# Swapping side chains on a minibinder for a YHS domain protein

The target was a YHS domain protein from unclassified Verrucomicrobiota.

Target sequence: MLAHAGTKEYNLPANKVAIQGYDPVTYFTLNKAVPGNPSFKAQNEGVTYYFSSAETLATFQASPSQYVPTYGGWCATAMAKGEKVEIDPKNFKVTNGRLFLFFNAWYGDAKKTWLKDEAGQETKADANWKKISGE

Starting binder sequence: MKHLKKFYSEDFIGEVMFDIYVEKHATKKQMEKVVIKLDEYFEKKGEPISPEEFVELAKEVLKKVKASQ

Predicted starting complex, target first:
């Protein structure tokens, strides 16, 4: 079966802006979630990203694949269970050059579950996402 | 969650709530009601129940919350 490189499985609103408009680069360069500005934007493989500065925009454009989130922008912990769950852009972890995003609510934080067994969670999430997305 | 936290850690409560939210395809509003009802239950109960019984209670409370909609 041929896999289509599309965005139908991604966590995107109608306007295709990823990560609720947060800058994808600052997670890596600053270890910080920073809102992007629609005046600084780029598209990569059908997804729109906003950036907090001209500098992070340029960084992204030089190597987009380094800065895109895992699992189409869905919650990593939920993906380990094979489910698509919304995220809080401020609830994240960068591990070995990969951006993981997580659900957060006042009664529960999905990142805490992830951290108890990162390797096991990542293995399951990768396998499930490959199945779901055809990637 | 002031009464729940007398008997269960925040991490345990959060793990159970997230698992049920995901597995039962609940809404955020439904889960908020579940937590509130569980907190009220333990205020009256005054003592913990086993982790396994807690999970089953939480699932039953969610079922009732869904039925009231």
């Amino acid at each position: 079966m041929l896999a289509h490189a599309g965005t139908k499985e991604y966590n995107l609103p109608a306007n295709k802006v990823a990560i609720q408009g947060y800058d994808p680069v600052t997670y890596f360069t600053l270890n910080k979630a920073v809102p992007g500005n629609p005046s600084f934007k780029a598209q990569n493989e059908g997804v729109t990203y906003y950036f907090s500065s001209a500098e992070t925009l340029a960084t992204f454009q030089a190597s987009p694949s380094q800065y895109v989130p895992t699992y189409g922008g869905w919650c990593a912990t939920a993906m380990a269970k094979g489910e698509k769950v919304e995220i809080d852009p401020k609830n994240f972890k960068v591990t070995n050059g990969r951006l993981f995003l997580f659900f957060n609510a006042w009664y529960g934080d999905a990142k805490k579950t992830w951290l108890k067994d990162e390797a096991g969670q990542e293995t399951k999430a990768d396998a499930n996402w490959k199945k779901i997305s055809g990637e | 969650m002031k009464h729940l936290k007398k008997f269960y850690s925040e991490d345990f409560i959060g793990e159970v709530m997230f698992d049920i939210y995901v597995e039962k395809h609940a809404t955020k509003k439904q889960m908020e009601k579940v937590v509130i009802k569980l907190d009220e239950y333990f205020e009256k109960k005054g003592e913990p129940i086993s982790p396994e019984e807690f999970v089953e209670l939480a699932k039953e409370v969610l079922k009732k919350v869904k039925a009231s909609q």

Every structure and binding outcome here was computed, and none was measured.

## Design 1: V16A

The binder's Val16, in helix 2, had no steady contact with the target. With the V16A swap, predicted binding improved, and this design became the template, the best so far and the base for further swaps.

Ala16 made no steady contact either. Elsewhere, binder Lys28 gained a hydrogen bond to the backbone of target Asn104, while binder Glu23 lost its salt bridge to target Lys81. The benefit was probably indirect, perhaps because alanine suits a helix better than valine does.

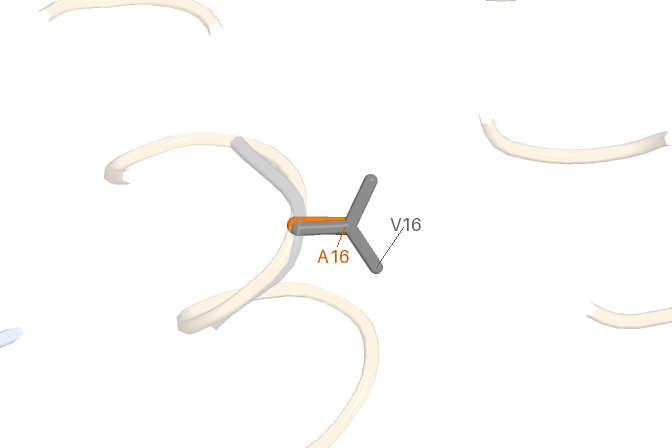
V16A, with the old side chain gray and the new one orange; target residues, blue in close-ups, are too distant to appear here. Throughout, dashed lines are the polar contacts of just the one model drawn; the text goes by what most predictions agree on, which may be fewer bonds.

## Design 2: E15D/M31F

In the template, Glu15 of helix 2 formed a salt bridge with target Lys116, and Met31 of helix 3 rested against target Tyr107. The predicted binding outlook for E15D/M31F was strongly negative, so the template stayed.

The binder could not be placed on the target with confidence, leaving no new contacts to interpret. Aspartate's shorter reach or phenylalanine's rigid bulk could have been responsible.

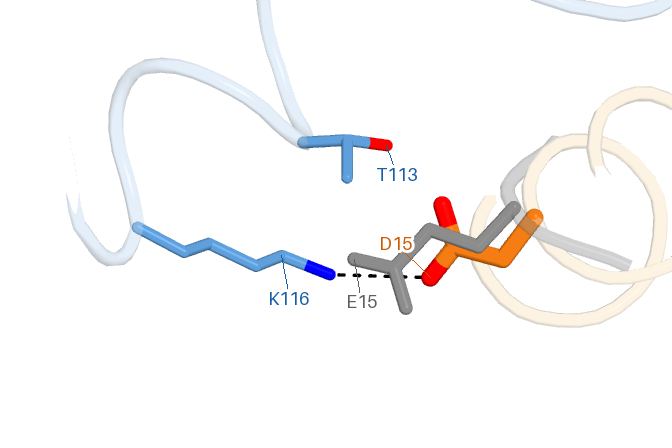
E15D with target Thr113 and Lys116.

## Design 3: E15V

This swap put a small hydrophobic side chain in place of the glutamate paired with target Lys116. In the E15V variant, the binder's modelled hold on the target was weaker than the template's.

Val15 only grazed target Thr113 and Lys116. Valine has no charge to offer a lysine, so the missing salt bridge was the likely cost.

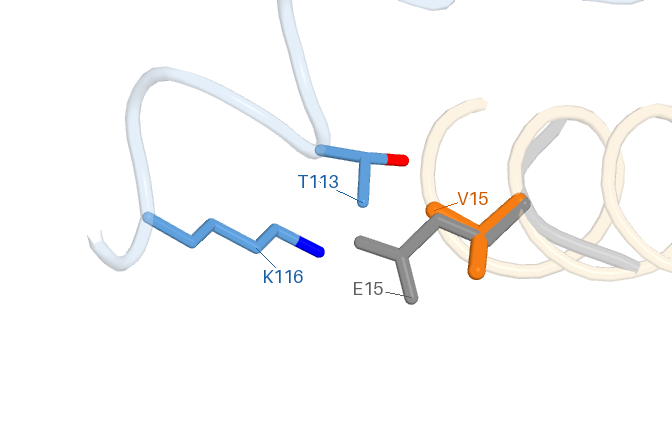
E15V beside target Thr113 and Lys116.

## Design 4: E15Q/K28L

Here Glu15, the partner of target Lys116, changed along with Lys28 in helix 3. That binder lysine lay against target Phe103, hydrogen-bonded to the backbone of Asn104, and used its own backbone to bond with Tyr107. The predicted interface for E15Q/K28L was far worse than the template's.

Gln15 hydrogen-bonded to target Thr113 instead of pairing with Lys116. Leu28 kept the Phe103 contact, but both of that position's hydrogen bonds disappeared. Polar losses at either site may have contributed.

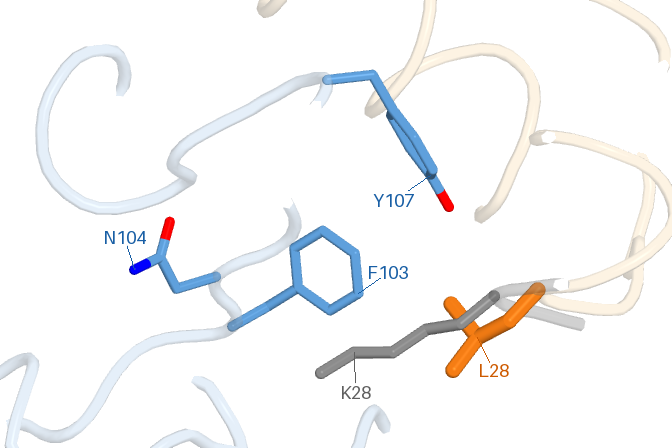
K28L with target Phe103, Asn104 and Tyr107.

## Design 5: H25T

His25, in a binder loop, made only a glancing contact with target Glu83. What H25T did to predicted binding, relative to the template, was reduce it.

Thr25 had no steady target contact. So small a change at the interface does not readily explain the decline.

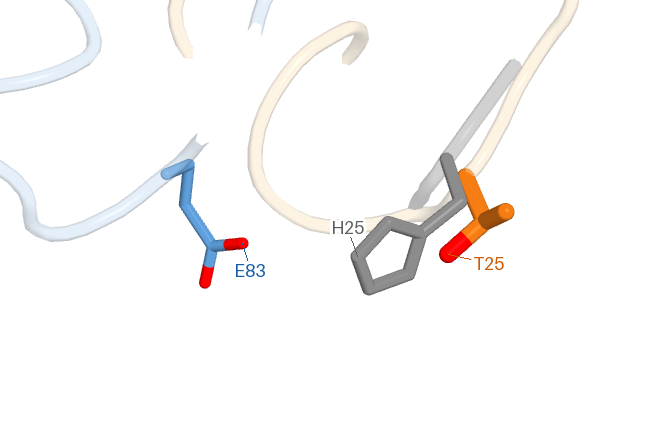
H25T with target Glu83.

## Design 6: M1I

Met1, in the loop at the binder's N-terminus, leaned on target Trp106 and Tyr107. Carrying M1I, the binder was predicted to bind worse than the template.

Ile1 retained Trp106 but lost Tyr107. Methionine's long, flexible side chain may span the two rings more easily than a shorter, branched one.

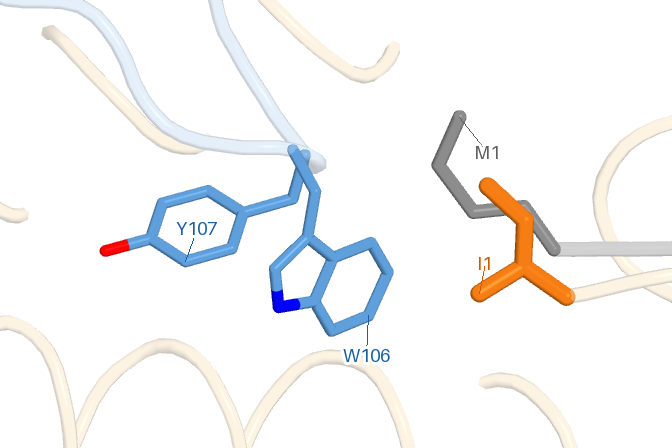
M1I near target Trp106 and Tyr107.

## Design 7: V22H/E32R

The binder's Val22, in helix 2, touched target Glu83, while its Glu32, in helix 3, lay against target Trp106 and hydrogen-bonded to it. With V22H/E32R, predicted binding worsened sharply from the template.

No reliable bound arrangement emerged. Histidine added bulk and polarity, and arginine reversed a charge and removed a hydrogen-bond acceptor. Either could have disrupted the fit.

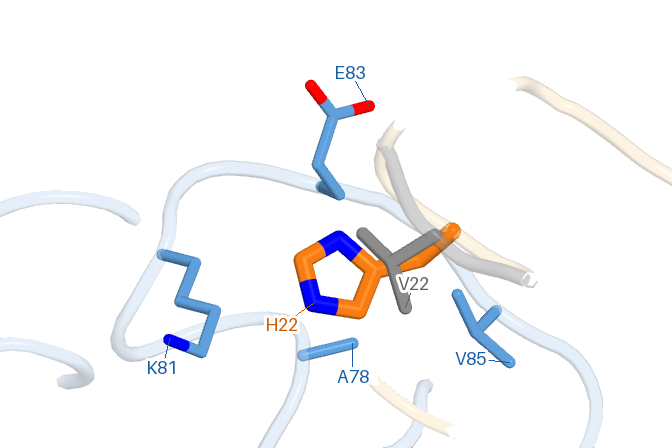
V22H with target Ala78, Lys81, Glu83 and Val85.

## Design 8: E32Q

This swap kept the approximate shape of Glu32, the hydrogen-bond partner of target Trp106, while removing its charge. The computed outlook for E32Q was much poorer than for the template.

Gln32 still touched Trp106, but the hydrogen bond was gone. A charged carboxylate generally accepts a bond from tryptophan's ring NH more strongly than an amide does, which may explain why so modest a swap cost so much.

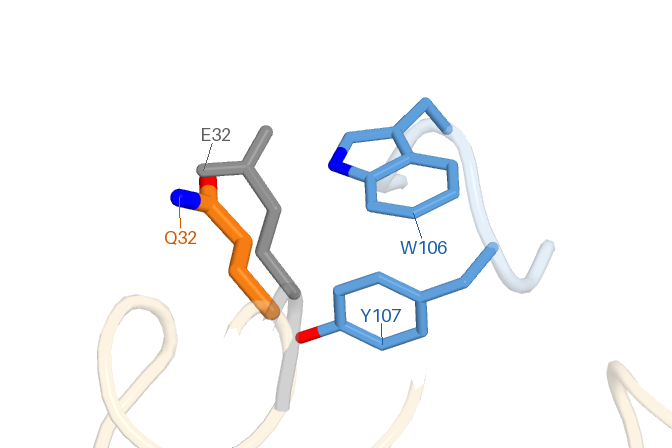
E32Q beside target Trp106 and Tyr107.

## Design 9: F18E/V22M

On binder helix 2, Phe18 nestled among target Cys75, Thr77, Ala78, Phe103 and Ala110, and Val22 met target Glu83 one turn along. In the F18E/V22M variant, the predicted hold was far weaker than the template's.

The binder's position was too uncertain to assign contacts. Putting a charge into a largely nonpolar pocket was a plausible cause, though the effect of Met22 could not be separated out.

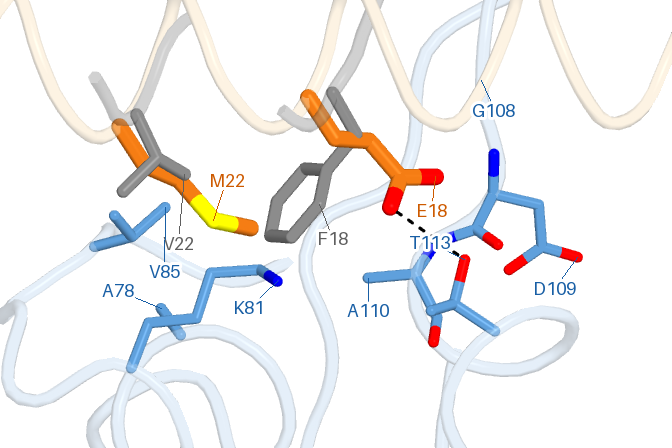
F18E/V22M with target residues including Ala78, Lys81, Val85 and Ala110.

## Design 10: D11R/G14A

Earlier in helix 2, Asp11 formed a salt bridge with target Lys112, and Gly14 skimmed target Tyr107 and Gly108. The modelled interface for D11R/G14A came out far worse than the template's.

Arg11 touched Lys112 without a salt bridge, and Ala14 pressed against target Gly108, Asp109 and Lys112. The hydrogen bonds from binder Lys28 to target Asn104 and from binder Glu32 to target Trp106 both vanished. Charge repulsion, the added methyl group or both may have nudged the binder out of place.

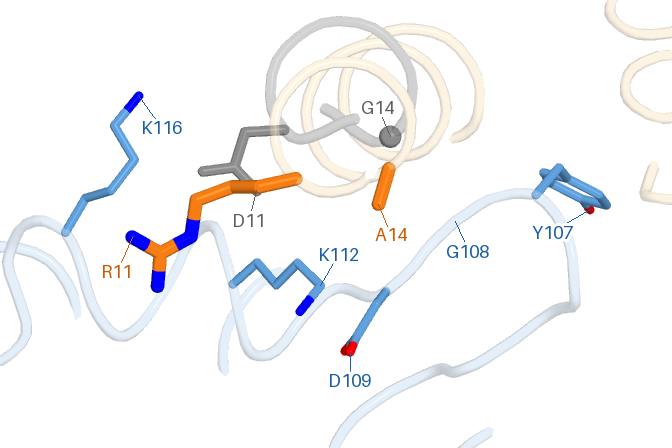
D11R/G14A with target Tyr107, Gly108, Asp109, Lys112 and Lys116.

## Design 11: V22K

Binder Val22, which sat against target Glu83, became a positively charged lysine. The effect of V22K was to reduce predicted binding greatly relative to the template.

Lys22 did not pair with Glu83. It lay against target Lys81, which lost its salt bridge to binder Asp19. The added positive charge seems to have disturbed an existing pair without creating a new one.

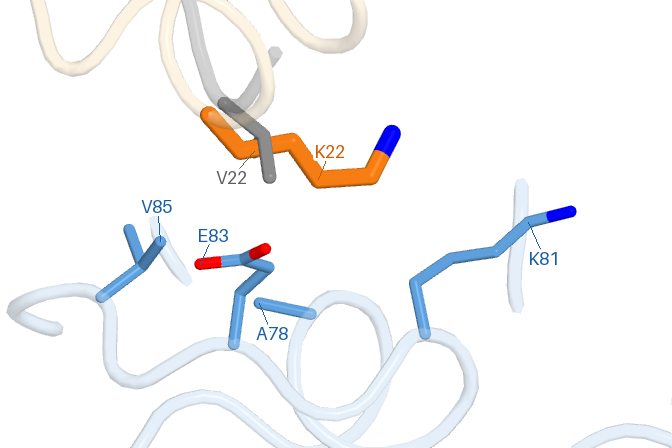
V22K among target Ala78, Lys81, Glu83 and Val85.

## Design 12: E15S

Small, polar serine replaced binder Glu15, the salt-bridge partner of target Lys116. Carrying E15S, the binder was expected to bind far worse than the template.

Like valine before it, Ser15 only brushed target Thr113 and Lys116. Polarity alone was apparently no substitute for glutamate's reach and charge. Serine's weak helix preference may have added to the cost.

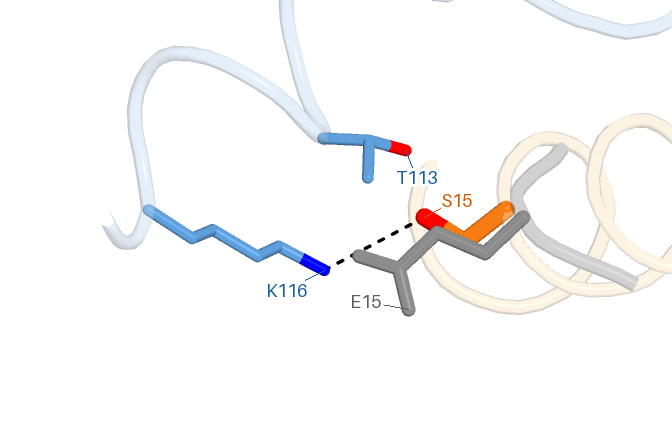
E15S with target Thr113 and Lys116.

## Design 13: I13F/Y21W

Two helix 2 residues grew larger: Ile13, which lightly touched target Tyr107, and Tyr21, which rested on target Val85 and Phe103. With I13F/Y21W, predicted binding fell far below that of the template.

The complex had no dependable geometry. The larger rings may have crowded the interface or the binder's own fold, but neither swap could be singled out.

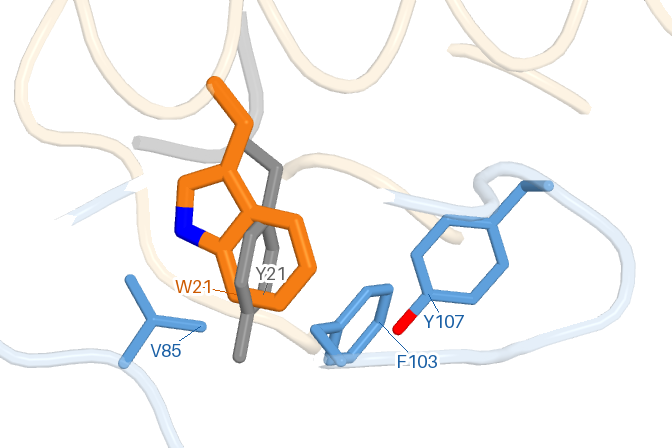
Y21W with target Val85, Phe103 and Tyr107.

## Design 14: E15R/K28R

Arginine replaced both binder Glu15, paired with target Lys116, and binder Lys28, which engaged target Phe103, Asn104 and Tyr107. Against the template, the predicted outlook for E15R/K28R was strongly negative.

Arg15 touched target Thr113 and brought a like charge close to Lys116. Arg28 kept Phe103 and Asn104 but lost the backbone bond to Tyr107. Binder Asp11 switched its salt bridge from target Lys112 to Lys116, and binder Glu32 lost its hydrogen bond to target Trp106. Repulsion at position 15 was a reasonable suspect, though Arg28 may have shared the blame.

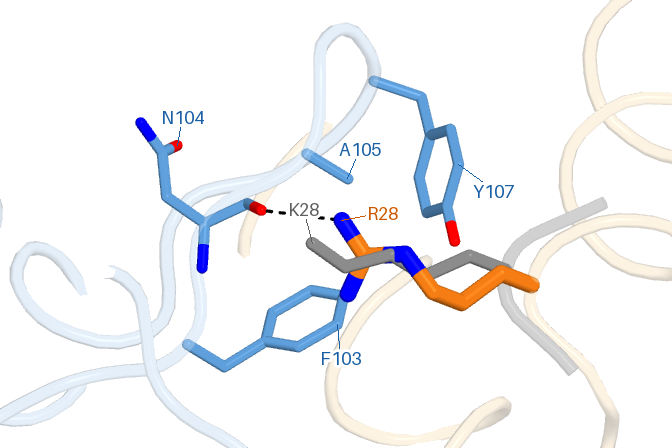
K28R with target Phe103, Asn104, Ala105 and Tyr107.

## Design 15: M1V

Valine took the place of binder Met1, which contacted target Trp106 and Tyr107. In the M1V variant, the computed hold on the target was weaker than the template's.

Val1 reached only Trp106, just as isoleucine had. This again suggested that a short, branched side chain covers less of the aromatic pair.

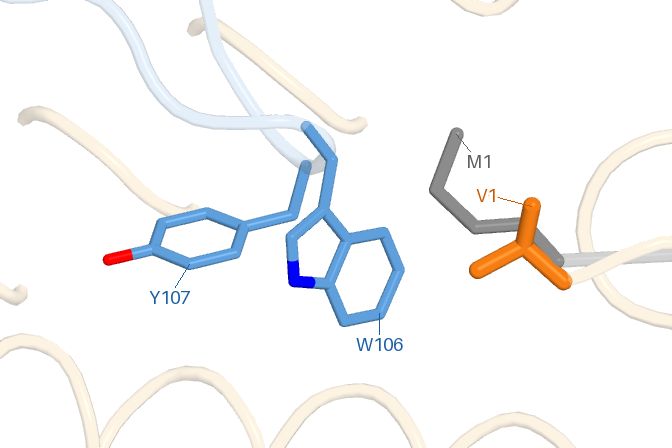
M1V near target Trp106 and Tyr107.

## Design 16: M31L

Met31, lying against target Tyr107 from binder helix 3, became the similarly sized leucine. The predicted interface for M31L was worse than the template's.

Leu31 still touched Tyr107, and binder Lys28 gained a contact with target Ala105, so the contacts do not explain the drop. Flexible methionine may simply fit the ring more closely.

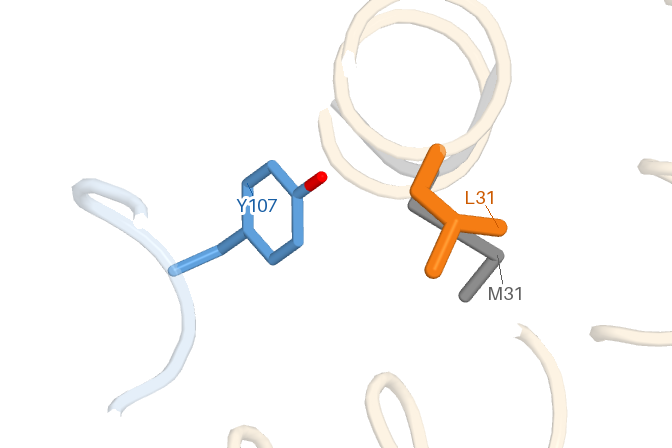
M31L beside target Tyr107.

## Design 17: Y21K/E56K

Binder Tyr21 lay across target Val85 and Phe103, while Glu56, in helix 4, had no steady target contact. What Y21K/E56K did to predicted binding was improve it greatly. This design, still carrying V16A, became the template.

Lys21 kept the Phe103 contact and formed a salt bridge with target Glu86, and binder Lys28 picked up target Ala105. Lysine can lay its hydrocarbon stem against a ring while its charged tip reaches an acid. That made Y21K the likelier contributor, since Lys56 made no steady contact, but neither swap was tried alone.

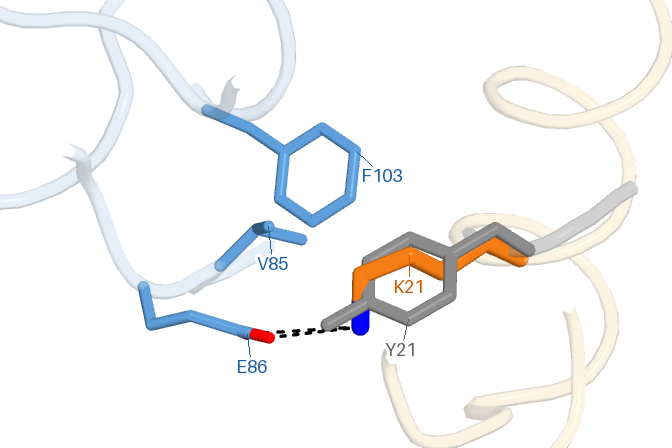
Y21K with target Val85, Glu86 and Phe103.

## Design 18: F18Q

On the new template, glutamine replaced Phe18, the ring seated among target Cys75, Thr77, Ala78, Phe103 and Ala110. Carrying F18Q, the binder was predicted to bind far worse, and the swap was dropped.

Gln18 retained only Ala110. Binder Val22 lost contact with target Lys81, binder Lys28 lost its backbone bond to target Tyr107, and binder Asp11 gained a salt bridge with target Lys116. A smaller, polar side chain probably left the pocket underfilled and unsettled the surrounding interface.

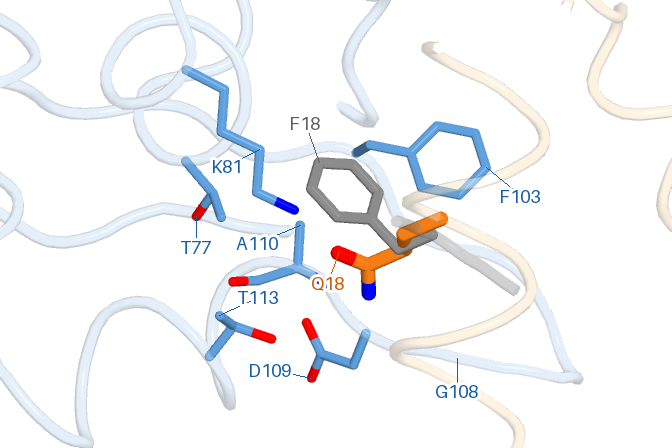
F18Q with target residues including Thr77, Lys81, Phe103 and Ala110.

## The final design: V16A/Y21K/E56K

The best overall was design 17, carrying V16A/Y21K/E56K. Its predicted binding was far better than the starting binder's, and its interface was modelled with confidence.

Final binder sequence: MKHLKKFYSEDFIGEAMFDIKVEKHATKKQMEKVVIKLDEYFEKKGEPISPEEFVKLAKEVLKKVKASQ

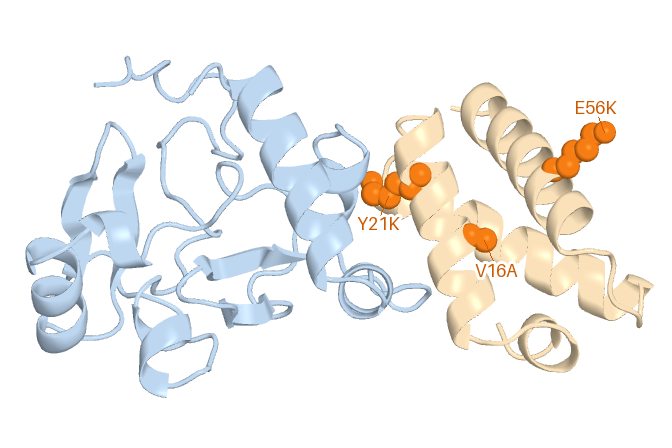
The final complex, with the target pale blue, the binder pale orange and the side chains that differ from the start as orange spheres.

## What this target wants from a binder

The predictions favor a large hydrophobic anchor at binder position 18, where phenylalanine filled the target pocket around Cys75, Ala78 and Phe103. Around it, they favor complementary charges: binder Asp11, Glu15 and Asp19 facing target Lys112, Lys116 and Lys81, respectively, and binder Lys21 facing target Glu86. Glu15 had the most direct support, while the evidence for Lys21 was shared with E56K.

The target loop from Phe103 to Tyr107 appears to want both nonpolar cover and hydrogen bonds. The binder's Met1, Met17, Met31 and Val35 covered the Trp106 and Tyr107 pair, with methionine preferred to the branched replacements tried at 1 and 31. Binder Glu32 bonded to Trp106, and binder Lys28 to Asn104 and Tyr107. Outside the main contacts, the predictions favor alanine over valine at 16 and histidine over threonine at 25.

They argue against polar side chains at 18, losing the glutamate at 15 or 32, and lysine at 22. Positive charges at 11 or 15 and extra bulk at 13, 14, 21 or 31 also look risky, though those were tried only in paired swaps.